# Fitting a helical minibinder to a response regulator receiver domain

This site on a response regulator receiver domain-containing protein from Pelagibacterium mixes nonpolar side chains with exposed backbone groups and several arginines. A binder must cover the greasy surface while compensating the polar groups for the water they lose.

Target sequence: MDVSAGMLAGKRVLVVEDEVMIAYDVAASLTEAGALVVGPCTTVEQAYTVAQTEEIDVALLDVDVAGREVFPVAEVLDRRRIAFMFYTGRPQRERLTADFAHAPVCTKPVRLETLVEALAVLARVPA

Starting binder sequence: MSERERLRDAVARRAERLAEELAGEEDEEARSLHLLAQAVAYVLRHKEVTEEEFRSAYRAVFGR

Modelled complex:
């Protein structure tokens, strides 16, 4: 299928997700769209280090990562002015509406094409 | 405030209203549009966008 090939061409996309099959499926879809996947990171500690040091155009963050909340990573990304969105099975969190109301929130599951399209908008890829 | 800034703000407000209207919908197309509207609103509110990027964002949400 000749869908969103190249939609994320050359964009570095951080993925923070501890569920292996989800991380793999997301990474595969992003790679198919031309992205360079950073991660996937499976712990908040790994993601925090990566968010501080790597070149990142946009990030996809699960809220719950290996028993911890991802918000310290989101704070780093905000300080670096890197766009991000949350992809989570539990979207009703006070921090999301209090501190991160500016970021998109997507409740799992959705079609991976939808995630790619939203990430492309956040990375400011022309249509 | 410039004319371009006014237009950008108006489109951002429309994207925000669309996201609010679609929040909690279970239909797959509504959920996709909800996510896209959130992304467009973010970009228009928080990023400097070129004319082409602005039109692309507008088409993603309102041109379907």
């Amino acid at each position: 299928m000749d869908v969103s090939a190249g939609m994320l061409a050359g964009k570095r996309v951080l993925v923070v997700e501890d569920e292996v099959m989800i991380a793999y499926d997301v990474a595969a879809s992003l790679t198919e769209a031309g992205a360079l996947v950073v991660g996937p990171c499976t712990t908040v500690e790994q993601a925090y280090t990566v968010a501080q040091t790597e070149e990142i155009d946009v990030a996809l963050l699960d809220v719950d990562v290996a028993g911890r909340e991802v918000f310290p990573v989101a704070e780093v990304l905000d300080r670096r002015r890197i766009a991000f969105m949350f992809y989570t099975g539990r979207p009703q969190r006070e921090r999301l509406t209090a501190d991160f109301a500016h970021a998109p929130v997507c409740t799992k599951p959705v079609r991976l094409e939808t995630l790619v399209e939203a990430l492309a908008v956040l990375a400011r890829v022309p249509a | 405030m410039s004319e371009r800034e006014r237009l950008r703000d108006a489109v951002a407000r429309r994207a925000e209203r669309l996201a609010e209207e679609l929040a909690g919908e279970e239909d797959e197309e509504a959920r996709s549009l909800h996510l896209l509207a959130q992304a467009v609103a973010y970009v228009l509110r928080h990023k400097e966008v070129t004319e082409e990027e602005f039109r692309s964002a507008y088409r993603a949400v309102f041109g379907r």

Every structure and binding outcome here comes from computation, with no experiment behind it. Each design changes the baseline, which is the best binder so far.

## Design 1: R31W and R59I

Binder Arg31, in helix 2, hydrogen-bonds to the backbone of target Thr107 and Pro109, while Arg59, in binder helix 3, grazes target Ala127. The pair comes out far behind in the prediction and is dropped. No reliable complex emerges. Losing the backbone bonds is a plausible cause, though the changes are not tested separately.

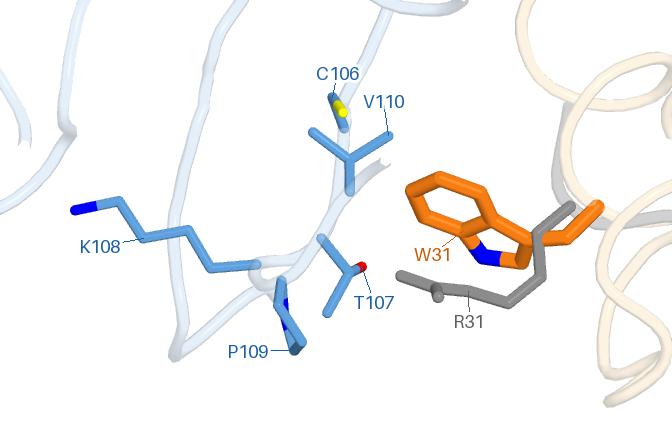
R31W near target Thr107 and Pro109, with the old side chain gray, the new one orange and target residues blue. Here and below, any dashes link polar atoms that lie close in one sampled model; the discussion ignores those that don't recur across predictions.

## Design 2: E28Q and Y42N

In binder helix 2, Glu28 forms a salt bridge with target Arg111 and bonds to its backbone, while Tyr42 rests against target Ala83, His102 and Leu122. Changing both is predicted to be very harmful, so the baseline stands. The binder has no dependable placement, perhaps because a charge pair and a broad ring disappear together.

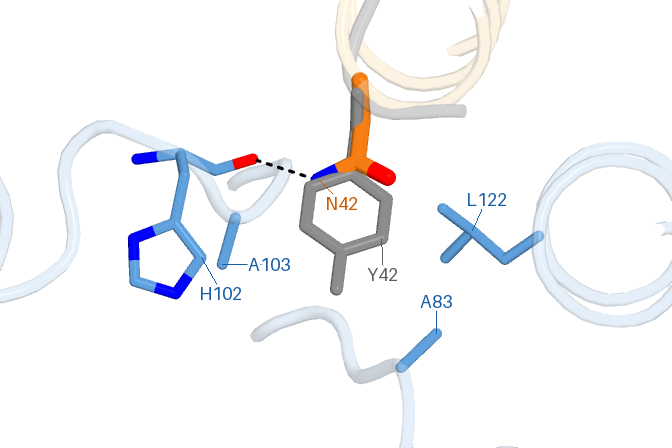
Y42N beside target Ala83, His102, Ala103 and Leu122.

## Design 3: K47E

Binder Lys47, in the loop between helices 2 and 3, lies against target Arg124. Glutamate comes out behind in the prediction and is not kept. It contacts target Val125 and Pro126 instead, and binder Glu28 loses its bond to the target Arg111 backbone. Despite nearby arginines, Glu47 forms no salt bridge, suggesting that lysine's longer hydrocarbon stem matters more here than opposite charge.

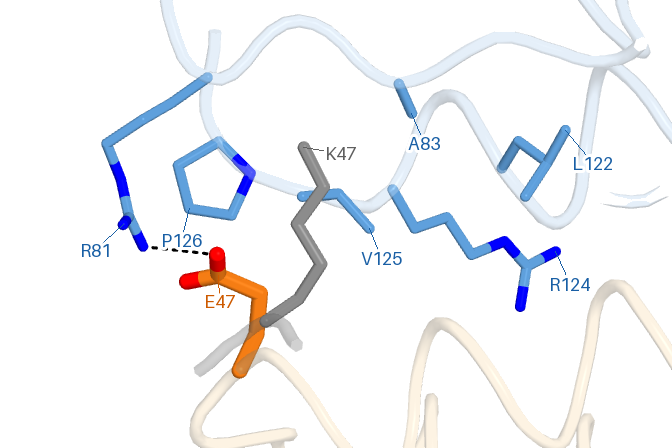
K47E with target Arg81, Arg124, Val125 and Pro126.

## Design 4: V40F and V43R

In binder helix 2, Val40 brushes target Val121, and Val43 nestles against target Val121, Leu122 and Arg124. The prediction puts this design far behind, and it is discarded. No convincing bound arrangement remains. Arginine may bring charge into a nonpolar patch, or phenylalanine may crowd its neighbours.

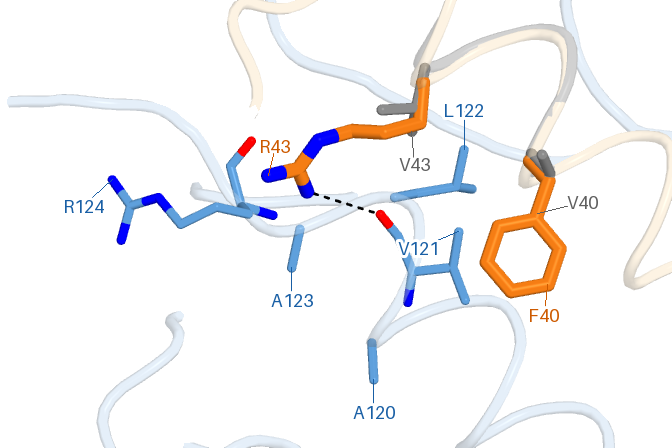
V43R and V40F near target Val121, Leu122 and Arg124.

## Design 5: S56R

Binder Ser56, in helix 3, touches target Pro126 and Ala127 and hydrogen-bonds to the latter's backbone. Arginine comes out ahead in the prediction, and S56R enters the baseline. Arg56 holds no persistent target contact in this model, so the contacts do not explain the gain.

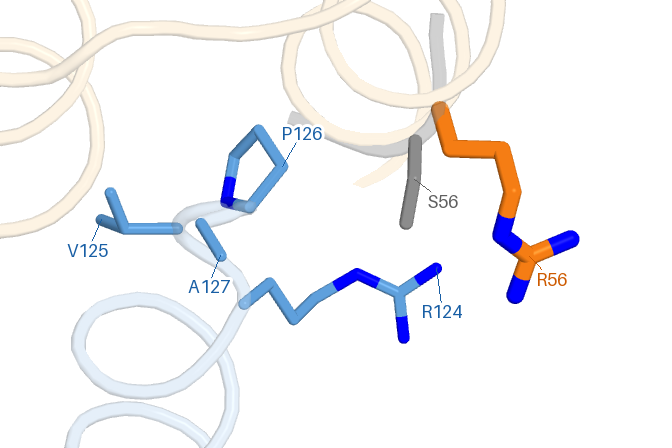
S56R beside target Arg124 through Ala127.

## Design 6: E52R

Binder Glu52, in helix 3, has no lasting target contact in this baseline. Reversing its charge is predicted to be harmful, and glutamate stays. Arg52 only skims target Ala127, while binder Lys47 loses contact with target Val125, which may be a poor trade.

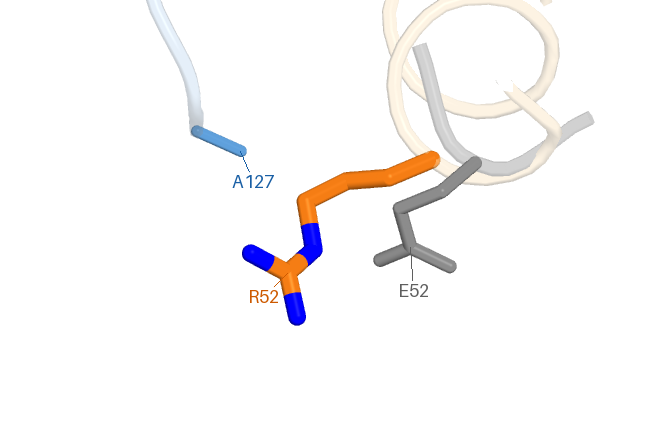
E52R near target Ala127.

## Design 7: S32A

Binder Ser32, in helix 2, touches and hydrogen-bonds to target Thr114. Alanine falls behind in the prediction and is set aside. It still touches the threonine but lacks a hydroxyl, so the missing hydrogen bond is the likely cost.

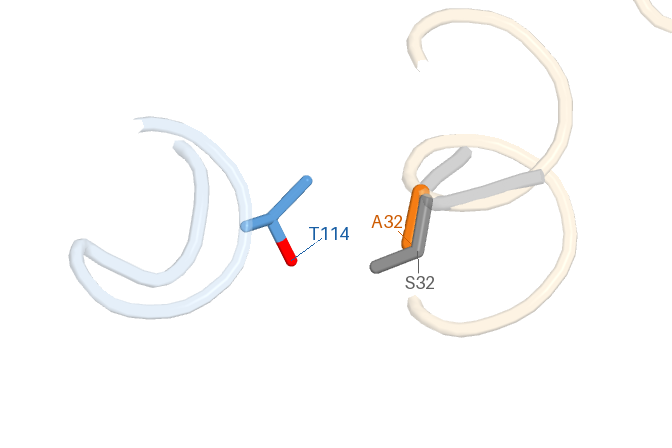
S32A beside target Thr114.

## Design 8: E53D

Binder Glu53, in helix 3, makes glancing contact with target Arg124. Shortening it is predicted to be very harmful, leaving the baseline unchanged. Asp53 keeps the negative charge and sits against that arginine, so the contacts leave this large loss unexplained.

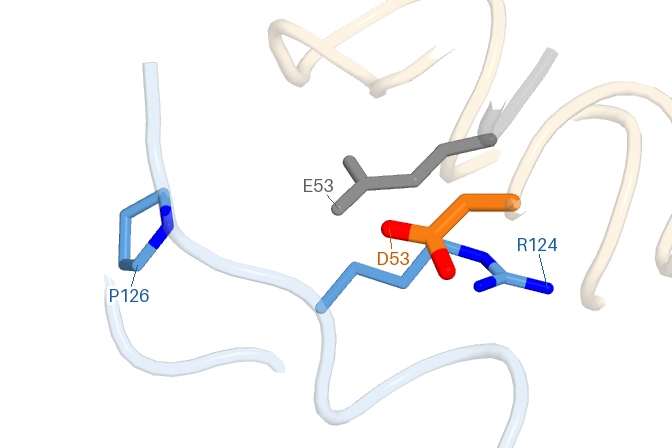
E53D with target Arg124 and Pro126.

## Design 9: E48P

Binder loop residue Glu48 lightly touches target Val125 and Pro126. Proline is predicted to be harmless but no real improvement, and is not adopted. Pro48 has no stable target contact. Binder Lys47 exchanges its contact with target Val125 for a bond to the target Arg124 backbone, and binder Glu51 gains a salt bridge with that arginine. These shifts may roughly cancel.

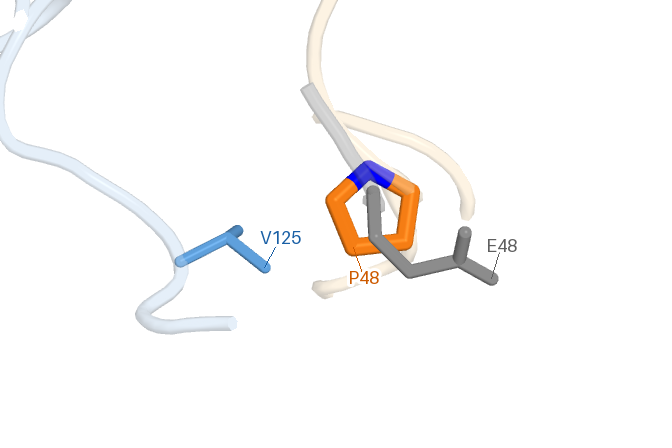
E48P near target Val125.

## Design 10: R31W and V43R

Binder Arg31 bonds to the target backbone at Thr107 and Pro109, and binder Val43 covers target Val121 and Leu122. Together the changes land far behind in the prediction, and neither is kept. The model offers no trustworthy complex. Lost hydrogen bonds and buried charge are both plausible causes, but neither change has been tried alone.

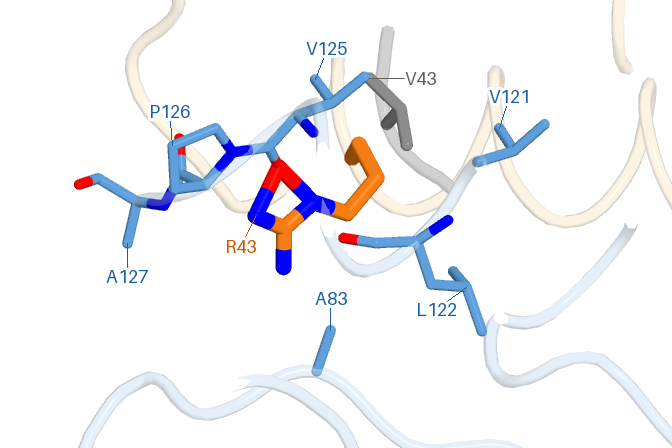
V43R near target Ala83, Val121 and Leu122.

## Design 11: L36M

Binder Leu36, in helix 2, leans on target Glu117 and Ala118. Methionine is predicted to be harmful, so leucine remains. Met36 reaches the same residues, leaving no obvious cause, although its more flexible chain may cost more to hold in place.

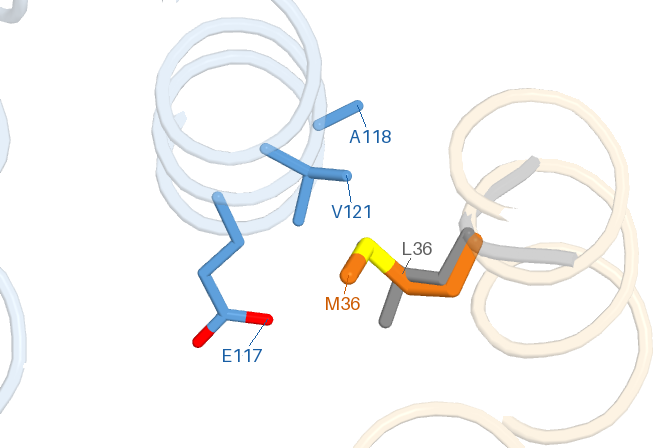
L36M beside target Glu117, Ala118 and Val121.

## Design 12: E28H and L36V

Binder Glu28 only grazes target Arg111 in this baseline, while binder Leu36 meets target Glu117 and Ala118. This design comes out behind in the prediction and is dropped. His28 settles against target Arg111 and binder Glu53 against target Arg124, but Val36 no longer reaches target Ala118. Valine's shorter reach may outweigh the gains, though histidine could also contribute.

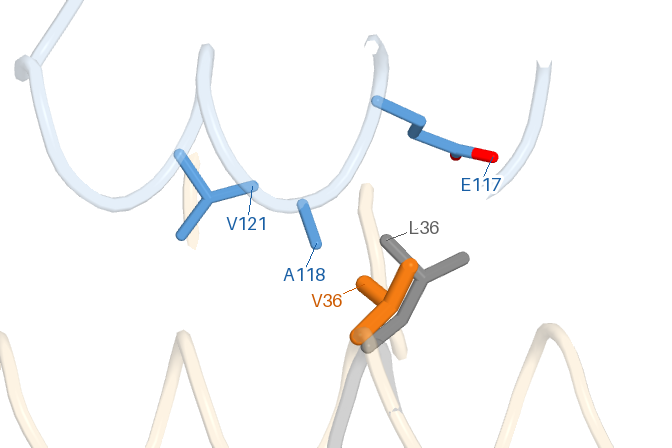
L36V with target Glu117, Ala118 and Val121.

## Design 13: L35W

Binder Leu35, in helix 2, sits among target Met85, Cys106, Thr114 and Ala118. Tryptophan is predicted to be very harmful and is rejected. The binder cannot be placed reliably, probably because the rigid indole is too large for this pocket.

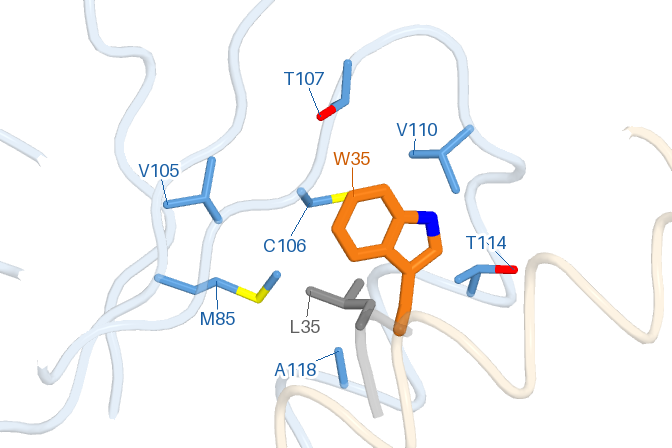
L35W among target Met85, Cys106, Thr114 and Ala118.

## Design 14: R31L and L35M

Binder Arg31 bonds to the backbone of target Thr107 and Pro109, and binder Leu35 fills the pocket by target Met85 and Cys106. The pair finishes far behind in the prediction, and the baseline holds. No well-defined complex results. Leucine's side chain cannot replace arginine's hydrogen bonds, and methionine may fit the pocket less well.

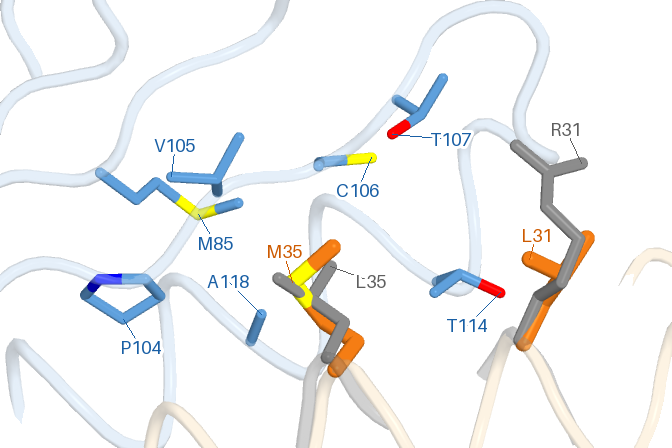
L35M and R31L near target Met85, Cys106, Thr107 and Ala118.

## Design 15: E52R and A60V

Neither Glu52 nor Ala60, both in binder helix 3, touches the target consistently. The combination is predicted to be helpful, and both changes join the baseline. Arg52 rests on target Ala127, while Val60 makes no regular target contact. Binder Val43 and Lys47 now meet target Arg124, the lysine leaving target Val125, and the binder Glu48 backbone bonds to that arginine.

Because E52R alone falls behind on the same baseline, A60V makes the difference in this pairing. Valine may adjust how helix 3 sits within the binder, but its effect without Arg52 is unknown.

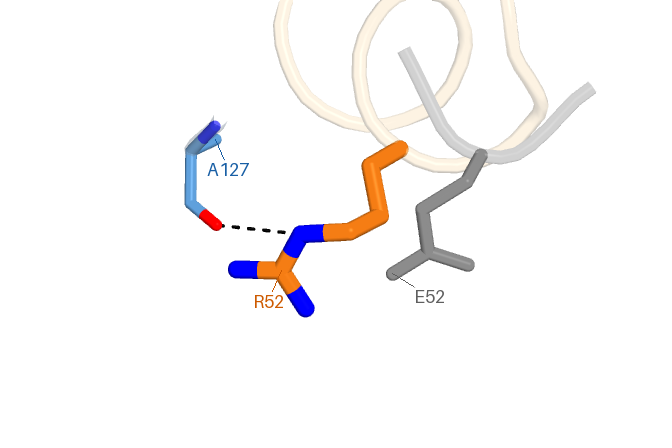
E52R beside target Ala127.

## Design 16: K47F

Binder Lys47 lies along target Arg124. Phenylalanine comes out ahead in the prediction and is carried forward. Phe47 keeps that contact and adds target Arg81 and Ala83, while binder Tyr42 gains target Phe84, Ala103 and Pro104. The ring probably suits alanine and the arginines' hydrocarbon stems while removing repulsion between positive charges. This apparently outweighs the loss of binder Glu53's salt bridge to target Arg124, and of contacts from binder Leu35 to target Thr114 and binder Arg52 to target Ala127.

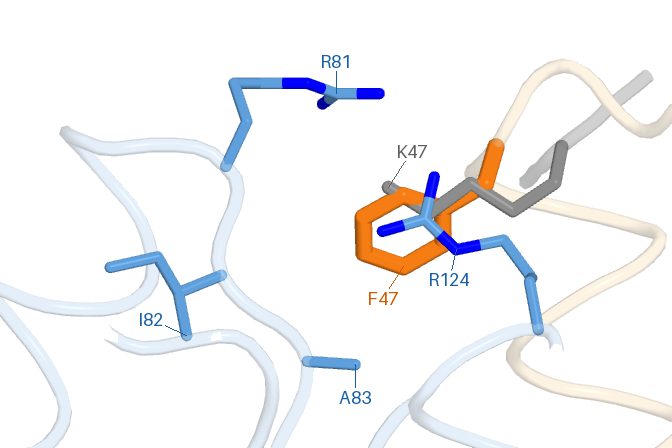
K47F among target Arg81, Ile82, Ala83 and Arg124.

## Design 17: Y42M and E53H

Binder Tyr42 spans target Ala83, Phe84, His102, Ala103, Pro104 and Leu122, while binder Glu53 touches target Arg124 and Pro126. The prediction places this pair behind, and it is not kept. Met42 retains tyrosine's partners, but His53 loses target Pro126 and binder Arg56 loses target Ala127. Looser contact with the target's tail or the missing flat ring could be responsible.

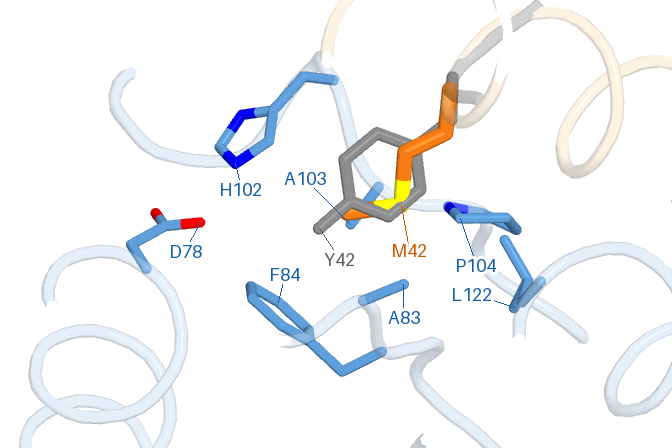
Y42M with target Ala83, Phe84, His102, Pro104 and Leu122.

## What the predictions favor

The best binder overall is design 16, which carries K47F, E52R, S56R and A60V. It comes out far ahead of the start in the prediction, with a confidently modelled interface.

Final binder sequence: MSERERLRDAVARRAERLAEELAGEEDEEARSLHLLAQAVAYVLRHFEVTEREFRRAYRVVFGR

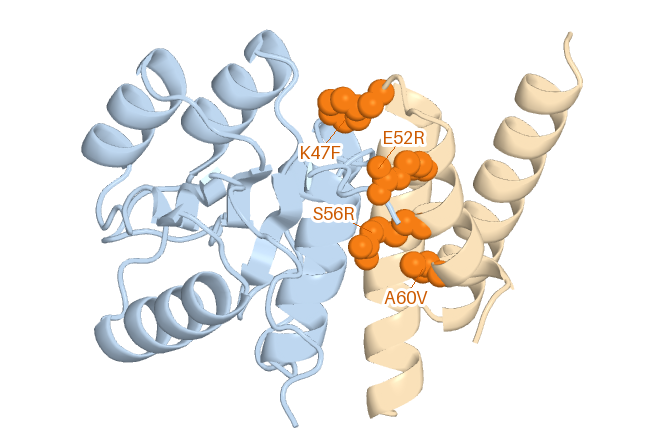
The final complex, with the target pale blue, the binder pale orange and side chains that differ from the start as orange spheres.

Binder helix 2 carries the core of the modelled interface. Its Leu35, Leu36, Ala39 and Val43 cover the nonpolar surface around target Met85, Ala118, Val121 and Leu122, with binder Tyr42 spreading alongside. The predictions favor leucine over tryptophan at position 35 and over methionine at 36. They also favor a hydroxyl at 32 to bond with target Thr114.

Binder Arg31 and Gln38 satisfy exposed target backbone, and binder Glu28 pairs with target Arg111. Support for an acid at 28, arginine at 31, an aromatic ring at 42 and a compact nonpolar group at 43 comes only from contacts and paired changes. Positions 38 and 39 are untested.

Toward the target's tail, the predictions favor phenylalanine at binder position 47, glutamate at 53, and Arg52 together with Val60. They also favor binder Arg56, which in the final model bonds to the target Val125 backbone and touches target Ala127. They argue against great bulk at 35, an acid at 47, a shorter acid at 53, and changes that strip hydrogen bonds from helix 2.